Student: The target is a DNA starvation/stationary phase protection protein from Bacillota: MKKLNTYLANLAFGNVKLHNLHWNLEGSQFKQVHEYLEVLYDEGFAYLDEVAELLKMQGITPLSSMKEYVAETTLSDLEQRSFTDREAIELALEYVKEMNEFALDVRKAADEEGNFYVANMMEDHSTAYLKHKWFLSSMLKNLK

The starting antibody Fv, numbered sequentially along its heavy (H:) and light (L:) chains, is: VH: QITLKESGPTLVKPTQTLTLTCTVSGFSEGSFRDHWIRQPPGKALEWLGVIRGNGYTGYNAAFMSRLTITKDNSKNQVVLTMNNMDPVDTATYYCARIDLVPDENAYWGQGTLVTVSS VL: DIQMTQSPSSLSASVGDRVTITCKASQDIFLELAWYQQKPGKAPKLLIYDANMDVTGVPDRFSGSGYGTDFTFTISSLQPEDIATYFCQQDLQYPWTFGQGTKLEIK

A model of the two together, with the target as the first chain:
């Protein structure tokens, strides 16, 4: 369950990173990339609520403050700057890969504890991350 | 641009503790991770462990009982400590900064050969 | 641990030849495979990631393909500077594991 709280922190911290990319994007494929980043952070925000509520349903207090999220996250921060289409897609792909890796870590720990509620949720999140990995990788293919 | 350089002893006696320092120059913005990877002479690379930006670590179970990776962000250094060295631990030790999307962000040090011998 | 098995162990080819190296994973790793080049006394150099994704600055003659357990690395037209050992690596999970390598020589 500590790992689930770390995953929660990563969702919260990653949401800010995705908005940084979304706001500061400059490129010829701006509309496509800008809109896909919105899909990612909207989904991440929905997952944030799902994970926090699942923790509550299991009698665990979710991390609930920015100080706690910053202290607990395993993600690296992203400085504000302008991003090209390629840079934004690569950073988004990196985010998706890291979130999937951590979701699978949480799933493994939940499985070992017999917590199928957490394991099922992480499987659903991982399936979504796999689709995003496919889309983002495809967007990078042959990108100049 | 990032450069990594391994430093530490090149000769260690059996049972001694090896300490290697990886000094990282430059800056990367990705979800960076610092790895220690070794290559015994004429053999495949072996992953030892990773440390993430926030200090979170992962270790290869085969070495976990005698392996520690630490990070000093103020000095941009990643330190490998490996206890109870044995002649079979003779290898070239690499530090590497490799992100999950490693296009322009897969950086390896030049490596340092560590010989474990009486 | 996921075991990575390469074939062949060594290979001799002429300049201009198409060279193919294969890598087999002991379990499904989806697309989570990288290919490296290593010259004697040097650190490994990444050529391909996620099975088929090109790395900036790597010549177009290097390519990768495959999914699941069976992966292929191809040099479309061998050049003299391609003399090296080539190996695959899975990055689906820790510990990362590496193939034993394929030593490539020019005839």
């Amino acid at each position: 369950m500590k790992k689930l709280n770390t995953y929660l922190a990563n969702l919260a911290f990653g949401n800010v990173k995705l908005h940084n990319l979304h706001w500061n994007l400059e490129g010829s494929q701006f509309k496509q990339v800008h809109e896909y980043l919105e899909v990612l952070y909207d989904e991440g925000f929905a997952y944030l609520d799902e994970v926090a509520e699942l923790l509550k349903m299991q009698g665990i207090t979710p991390l609930s403050s920015m100080k706690e999220y910053v202290a607990e996250t395993t993600l690296s921060d992203l400085e504000q700057r302008s991003f090209t289409d390629r840079e934004a897609i690569e950073l988004a792909l990196e985010y998706v890969k890291e979130m999937n890796e951590f979701a699978l870590d949480v799933r493994k720990a939940a499985d070992e504890e017999g917590n199928f509620y957490v394991a099922n949720m992480m499987e659903d999140h991982s399936t979504a991350y796999l689709k995003h990995k496919w889309f983002l990788s495809s967007m990078l293919k042959n990108l100049k | 641009q990032i450069t990594l350089k391994e430093s530490g002893p090149t000769l260690v006696k059996p049972t001694q503790t090896l300490t290697l320092t990886c000094t990282v120059s430059g800056f990367s913005e990705g979800s960076f991770r610092d790895h220690w990877i070794r290559q015994p002479p004429g053999k495949a690379l072996e992953w030892l462990g990773v440390i993430r930006g926030n200090g979170y670590t992962g270790y290869n179970a085969a070495f976990m009982s005698r392996l520690t990776i630490t990070k000093d962000n103020s000095k941009n250094q990643v330190v490998l400590t490996m206890n109870n060295m044995d002649p079979v631990d003779t290898a070239t030790y690499y530090c590497a900064r490799i992100d999950l999307v490693p296009d322009e962000n897969a950086y390896w040090g030049q490596g340092t050969l560590v010989t474990v011998s009486s | 641990d996921i075991q990575m098995t390469q074939s062949p162990s060594s290979l001799s080819a002429s300049v201009g030849d198409r060279v193919t190296i294969t890598c087999k994973a002991s379990q499904d790793i989806f697309l989570e495979l990288a290919w490296y080049q290593q010259k004697p006394g040097k650190a490994p150099k990444l050529l391909i990631y996620d099975a088929n994704m090109d790395v900036t600055g790597v010549p177009d003659r290097f390519s990768g393909s495959g999914y699941g357990t069976d992966f292929t690395f191809t040099i479309s037209s061998l050049q003299p500077e391609d003399i090296a050992t080539y190996f695959c690596q899975q990055d689906l999970q820790y510990p990362w594991t590496f193939g034993q390598g394929t030593k490539l020589e020019i005839k």

Tutor: Every structure and change in binding described here is predicted, not measured.

Student: Does H:p.Val101Thr strengthen or weaken the complex?

Tutor: It is predicted to weaken it. In CDR-H3, H:Val101 rests against target Leu93 and Glu94. Threonine swaps a methyl for a hydroxyl, which may suit that contact poorly, but there is no reliable pose to check.

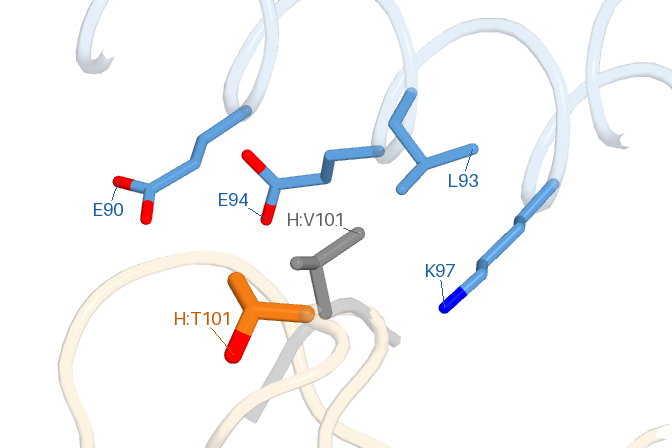
H:p.Val101Thr, with the old side chain gray, the new one orange, and target Glu90, Leu93, Glu94 and Lys97 blue. Throughout, dashed lines are the polar contacts of just the one model drawn; the text goes by what most predictions agree on, which may be fewer bonds.

Student: Can you tell me whether H:p.Leu100Ile improves affinity?

Tutor: No, predicted affinity drops. H:Leu100 lies against target Lys97 and Glu98, and its backbone hydrogen-bonds to Lys97. Branching nearer the backbone might disturb CDR-H3, though the variant's placement is too uncertain to say.

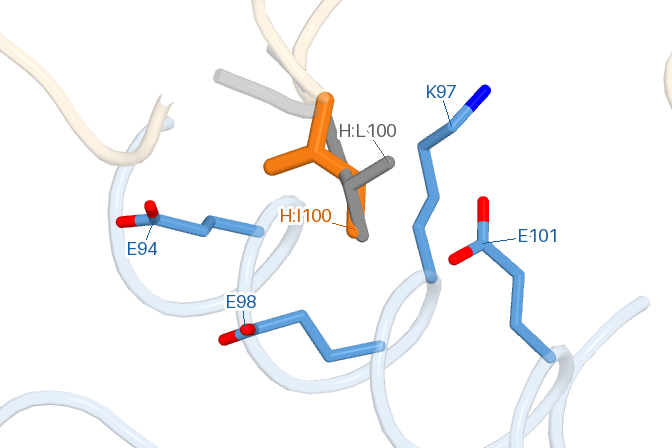
H:p.Leu100Ile beside target Glu94, Lys97 and Glu98.

Student: In which direction does L:p.Met53Trp push binding?

Tutor: Upward in the prediction, so this becomes the parent sequence. This CDR-L2 position trades contact with target Leu140 for Ser137 and Lys141. The pose shifts, bringing L:Glu32 and L:Leu92 against target Leu130 while H:Glu29 loses its salt bridge to target Arg81. The gain may therefore extend beyond the larger ring.

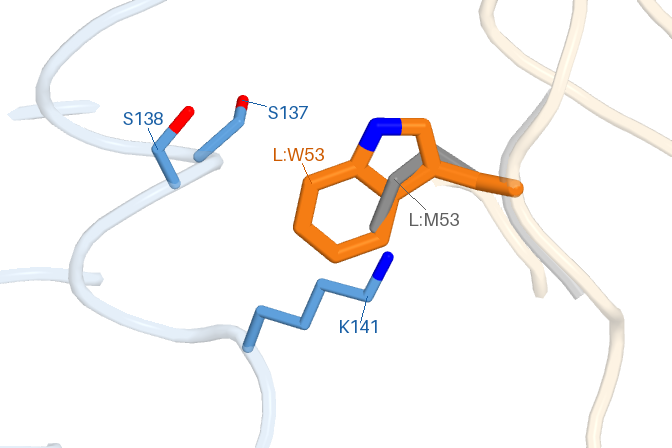
L:p.Met53Trp near target Ser137 and Lys141, with the old binder laid onto the new pose.

Student: Were the binder to carry H:p.Pro102Tyr, how would it fare?

Tutor: It is predicted to fare far better than the parent sequence, and is carried forward. The CDR-H3 proline has no lasting target contact. Tyrosine hydrogen-bonds to target Arg86 and Glu90 and leans against Glu90 and Leu140, so its hydroxyl and ring both seem to suit this partly charged, partly nonpolar patch.

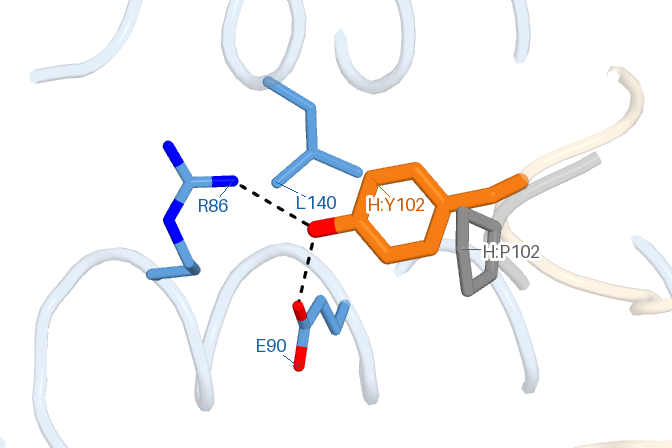
H:p.Pro102Tyr with target Arg86, Glu90 and Leu140.

Student: Following L:p.Trp53Glu, how does binding compare with the parent sequence?

Tutor: Modelled binding is comparable, so tryptophan stays. A salt bridge to target Lys141 replaces the packing against Ser137 and Lys141, perhaps an even trade.

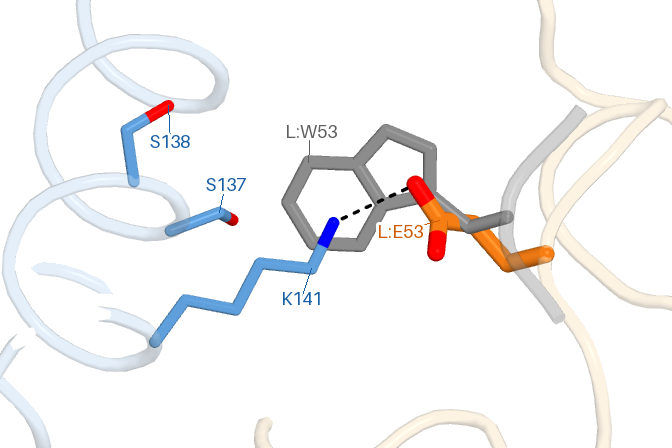
L:p.Trp53Glu beside target Ser137 and Lys141.

Student: Does L:p.Glu32Leu strengthen or weaken the complex?

Tutor: It weakens it greatly in the prediction. In CDR-L1, L:Glu32 forms a salt bridge with target Lys133. Leucine still touches target Leu130 but cannot pair with the lysine, probably the main cost, although some contacts elsewhere also disappear.

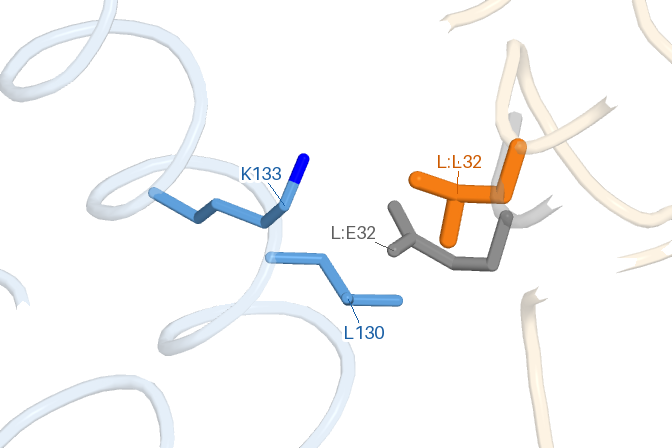
L:p.Glu32Leu with target Leu130 and Lys133.

Student: Does affinity improve with H:p.Leu100His?

Tutor: No, computed affinity drops. Histidine keeps leucine's contacts with target Glu94, Lys97 and Glu98, including the backbone hydrogen bond, so the contacts leave this loss unexplained.

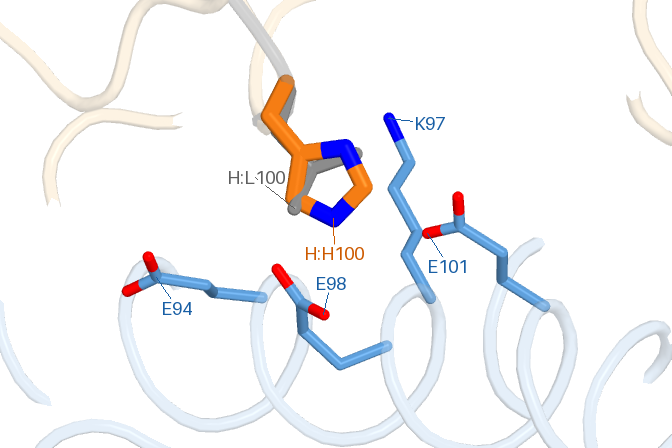
H:p.Leu100His among target Glu94, Lys97 and Glu98.

Student: Which way does L:p.Tyr49Leu push binding?

Tutor: Steeply downward, as modelled. Neither residue at this framework position holds a target contact, but L:Trp53 loses touch with target Ser137. The tyrosine may support the neighboring loops, though that lost contact hardly explains so large a drop.

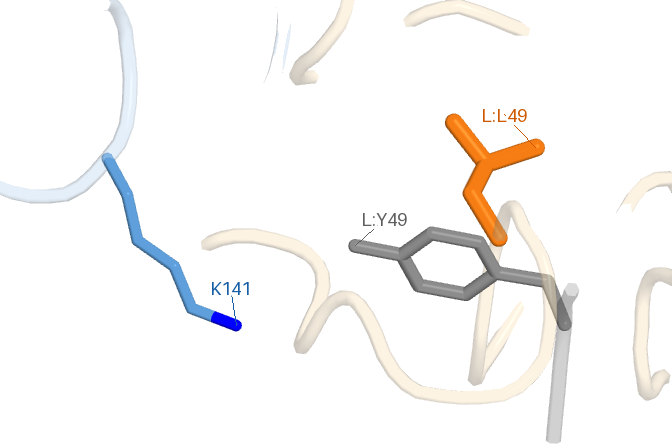
L:p.Tyr49Leu with target Lys141.

Student: Were the binder to carry L:p.Tyr94Leu, how would it do?

Tutor: It is expected to match the parent sequence, which stays. Either side chain at this CDR-L3 position rests against target Glu101, suggesting that the ring is dispensable.

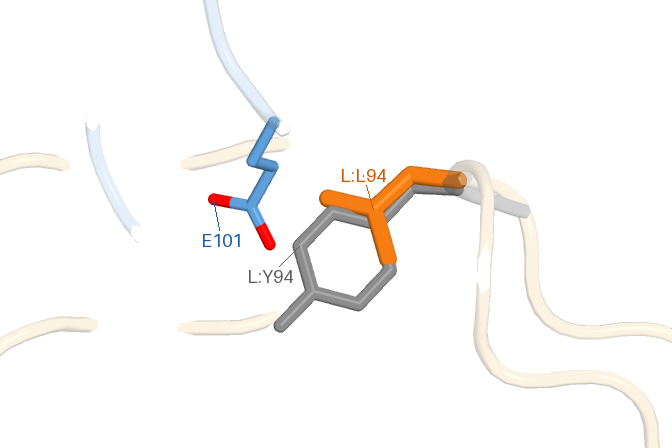
L:p.Tyr94Leu beside target Glu101.

Student: Following H:p.Leu100Asp, how does the binder compare?

Tutor: It binds comparably in the prediction, and leucine stays. Aspartate keeps the backbone hydrogen bond to target Lys97, but packs less and puts a negative charge near target Glu94. The contacts do not explain why it is tolerated when isoleucine and histidine are not.

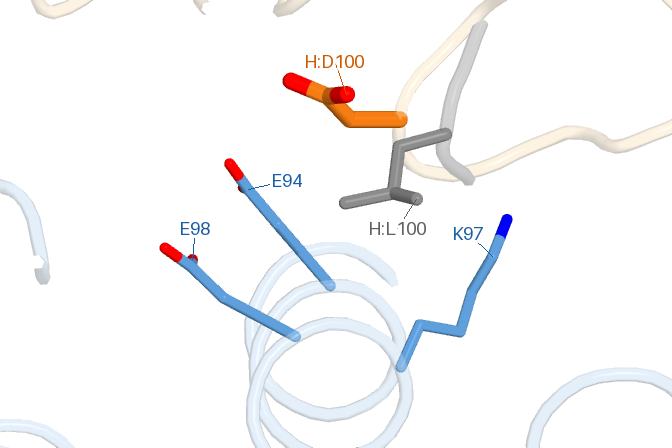
H:p.Leu100Asp with target Glu94, Lys97 and Glu98.

Student: Does L:p.Trp53Val strengthen or weaken the complex?

Tutor: Neither, as computed, so the parent sequence stands. The smaller valine gives up the contacts with target Ser137 and Lys141. Together with the glutamate step, this suggests that the present interface depends little on the large ring.

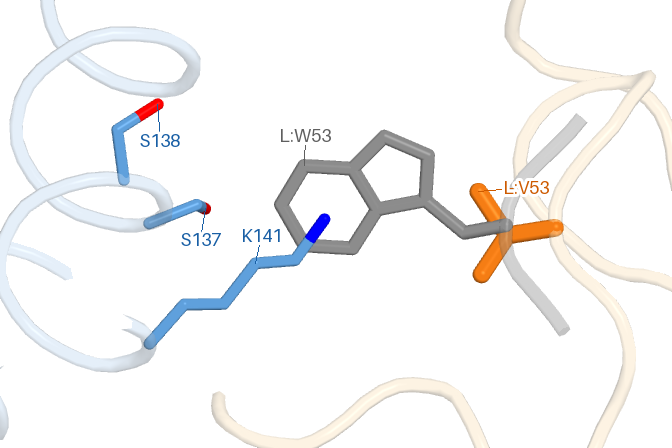
L:p.Trp53Val with target Ser137 and Lys141.

Student: Can you say whether H:p.Asn54Val improves affinity?

Tutor: No, predicted affinity falls. In CDR-H2, H:Asn54 hydrogen-bonds to a target loop, at Ser76 and the backbone of Thr74. Valine touches target Thr74, but its side chain cannot hydrogen-bond, a likely reason for the loss.

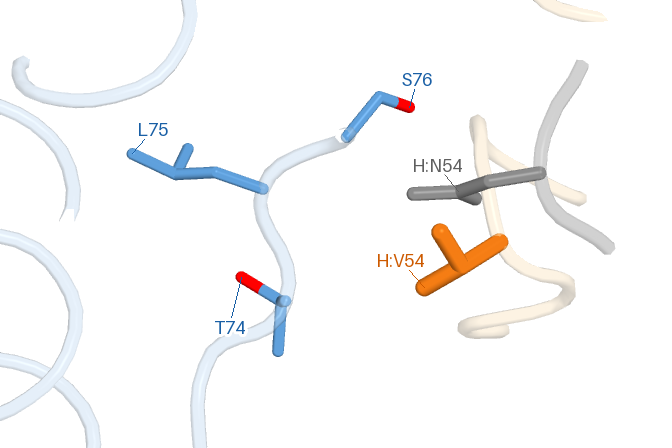
H:p.Asn54Val beside target Thr74, Leu75 and Ser76.

Student: In which direction does H:p.Val101Thr push binding on the current parent sequence?

Tutor: Downward again, in the prediction. Threonine retains the contact with target Glu90 and the backbone hydrogen bond to target Lys97, but no longer rests against Glu94. Both steps suggest a preference for valine's nonpolar surface.

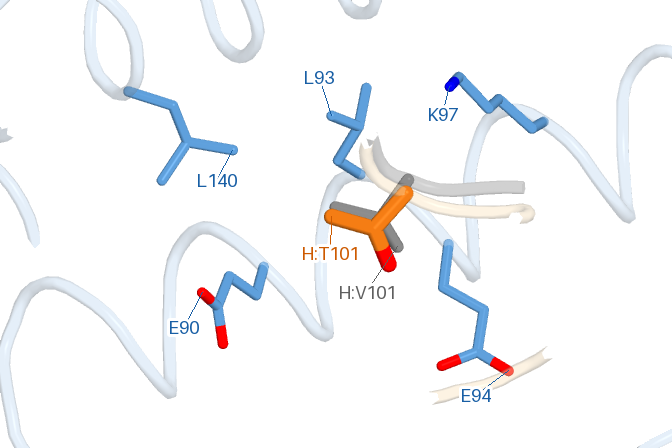
H:p.Val101Thr among target Glu90, Leu93, Glu94 and Lys97.

Student: Were the binder to carry H:p.Tyr56Ser, how would it fare?

Tutor: On par with the parent sequence, as modelled, so tyrosine stays. The short serine in CDR-H2 loses the contact with target Thr74 and the hydrogen bond to the backbone of Thr73. H:Asn54 also lets go of target Ser76, so that bond alone seems not to be essential.

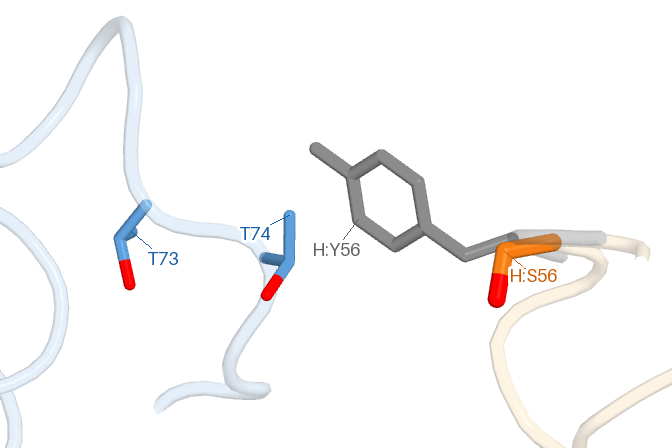
H:p.Tyr56Ser with target Thr73 and Thr74.

Student: Following H:p.Gly58Tyr, how does the binder compare?

Tutor: It is predicted to bind better and becomes the parent sequence. The CDR-H2 glycine makes no sustained contact, whereas tyrosine reaches target Glu101 and Asp105. Covering more of that helix plausibly outweighs losing the hydrogen bond from H:Tyr56 to target Thr73.

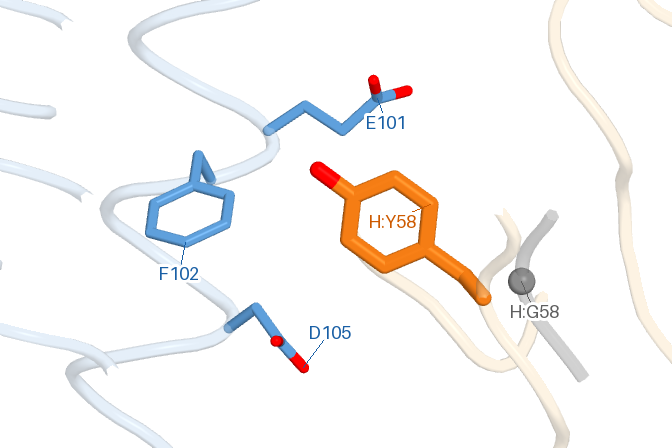
H:p.Gly58Tyr beside target Glu101, Phe102 and Asp105.

Student: Does H:p.Arg33Asn strengthen or weaken the complex?

Tutor: It weakens the modelled complex. From CDR-H1, H:Arg33 forms salt bridges with target Glu98 and Glu101. The shorter, neutral asparagine loses both, suggesting that this acidic patch favors a long, positive side chain.

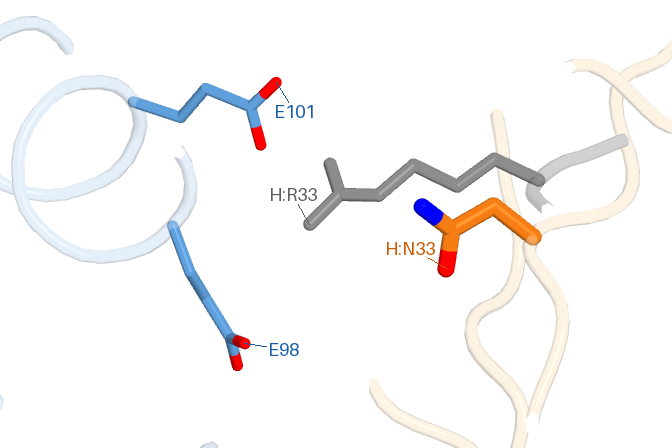
H:p.Arg33Asn with target Glu98 and Glu101.

Student: With H:Tyr58 in place, does H:p.Asn54Val improve affinity?

Tutor: No, computed affinity drops again. Valine now sits against target Ser76, and both of asparagine's hydrogen bonds are gone. A new one from H:Arg52 to target Thr74 apparently does not compensate.

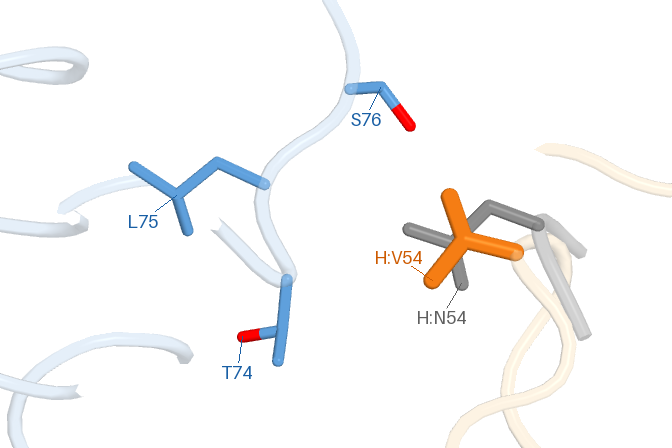
H:p.Asn54Val near target Thr74, Leu75 and Ser76.

Student: Which design ranks best overall?

Tutor: The one carrying the mutations L:p.Met53Trp, H:p.Pro102Tyr and H:p.Gly58Tyr. It is predicted to bind far better than the start, with a confidently modelled interface. Its sequence is: VH: QITLKESGPTLVKPTQTLTLTCTVSGFSEGSFRDHWIRQPPGKALEWLGVIRGNGYTYYNAAFMSRLTITKDNSKNQVVLTMNNMDPVDTATYYCARIDLVYDENAYWGQGTLVTVSS VL: DIQMTQSPSSLSASVGDRVTITCKASQDIFLELAWYQQKPGKAPKLLIYDANWDVTGVPDRFSGSGYGTDFTFTISSLQPEDIATYFCQQDLQYPWTFGQGTKLEIK

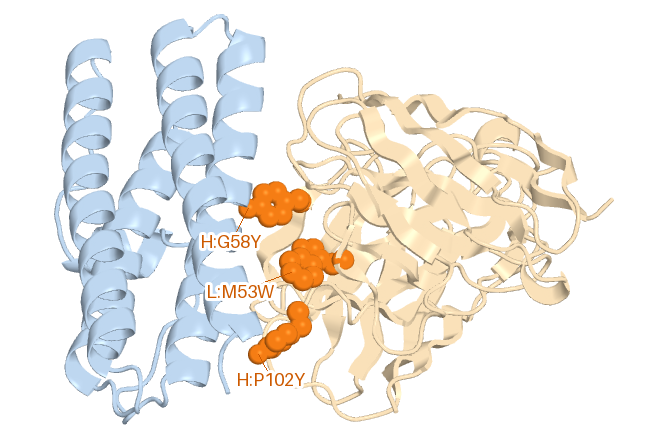
The final complex, with the target pale blue, the binder pale orange, and side chains that differ from the start as orange spheres.

Student: What does this target want from a binder?

Tutor: The predictions favor tyrosines that reach its helices: above all H:Tyr102, against target Arg86, Glu90 and Leu140, and also H:Tyr58, against target Glu101 and Asp105. They favor complementary charges, with acidic L:Glu32 facing target Lys133 and basic H:Arg33 facing target Glu98 and Glu101. They also favor hydrogen-bonding H:Asn54 at the target loop, nonpolar H:Val101, and framework L:Tyr49, despite its lack of a lasting target contact.

There is more freedom at L:53, where tryptophan beats methionine but glutamate and valine later match it, and at L:94 and H:56, which accept leucine and serine respectively. H:100 takes leucine or aspartate, while isoleucine and histidine lower predicted binding. Avoid removing the paired charges, making H:54 nonpolar or putting threonine at H:101, and especially avoid leucine at L:32 or L:49, which brings the largest predicted losses.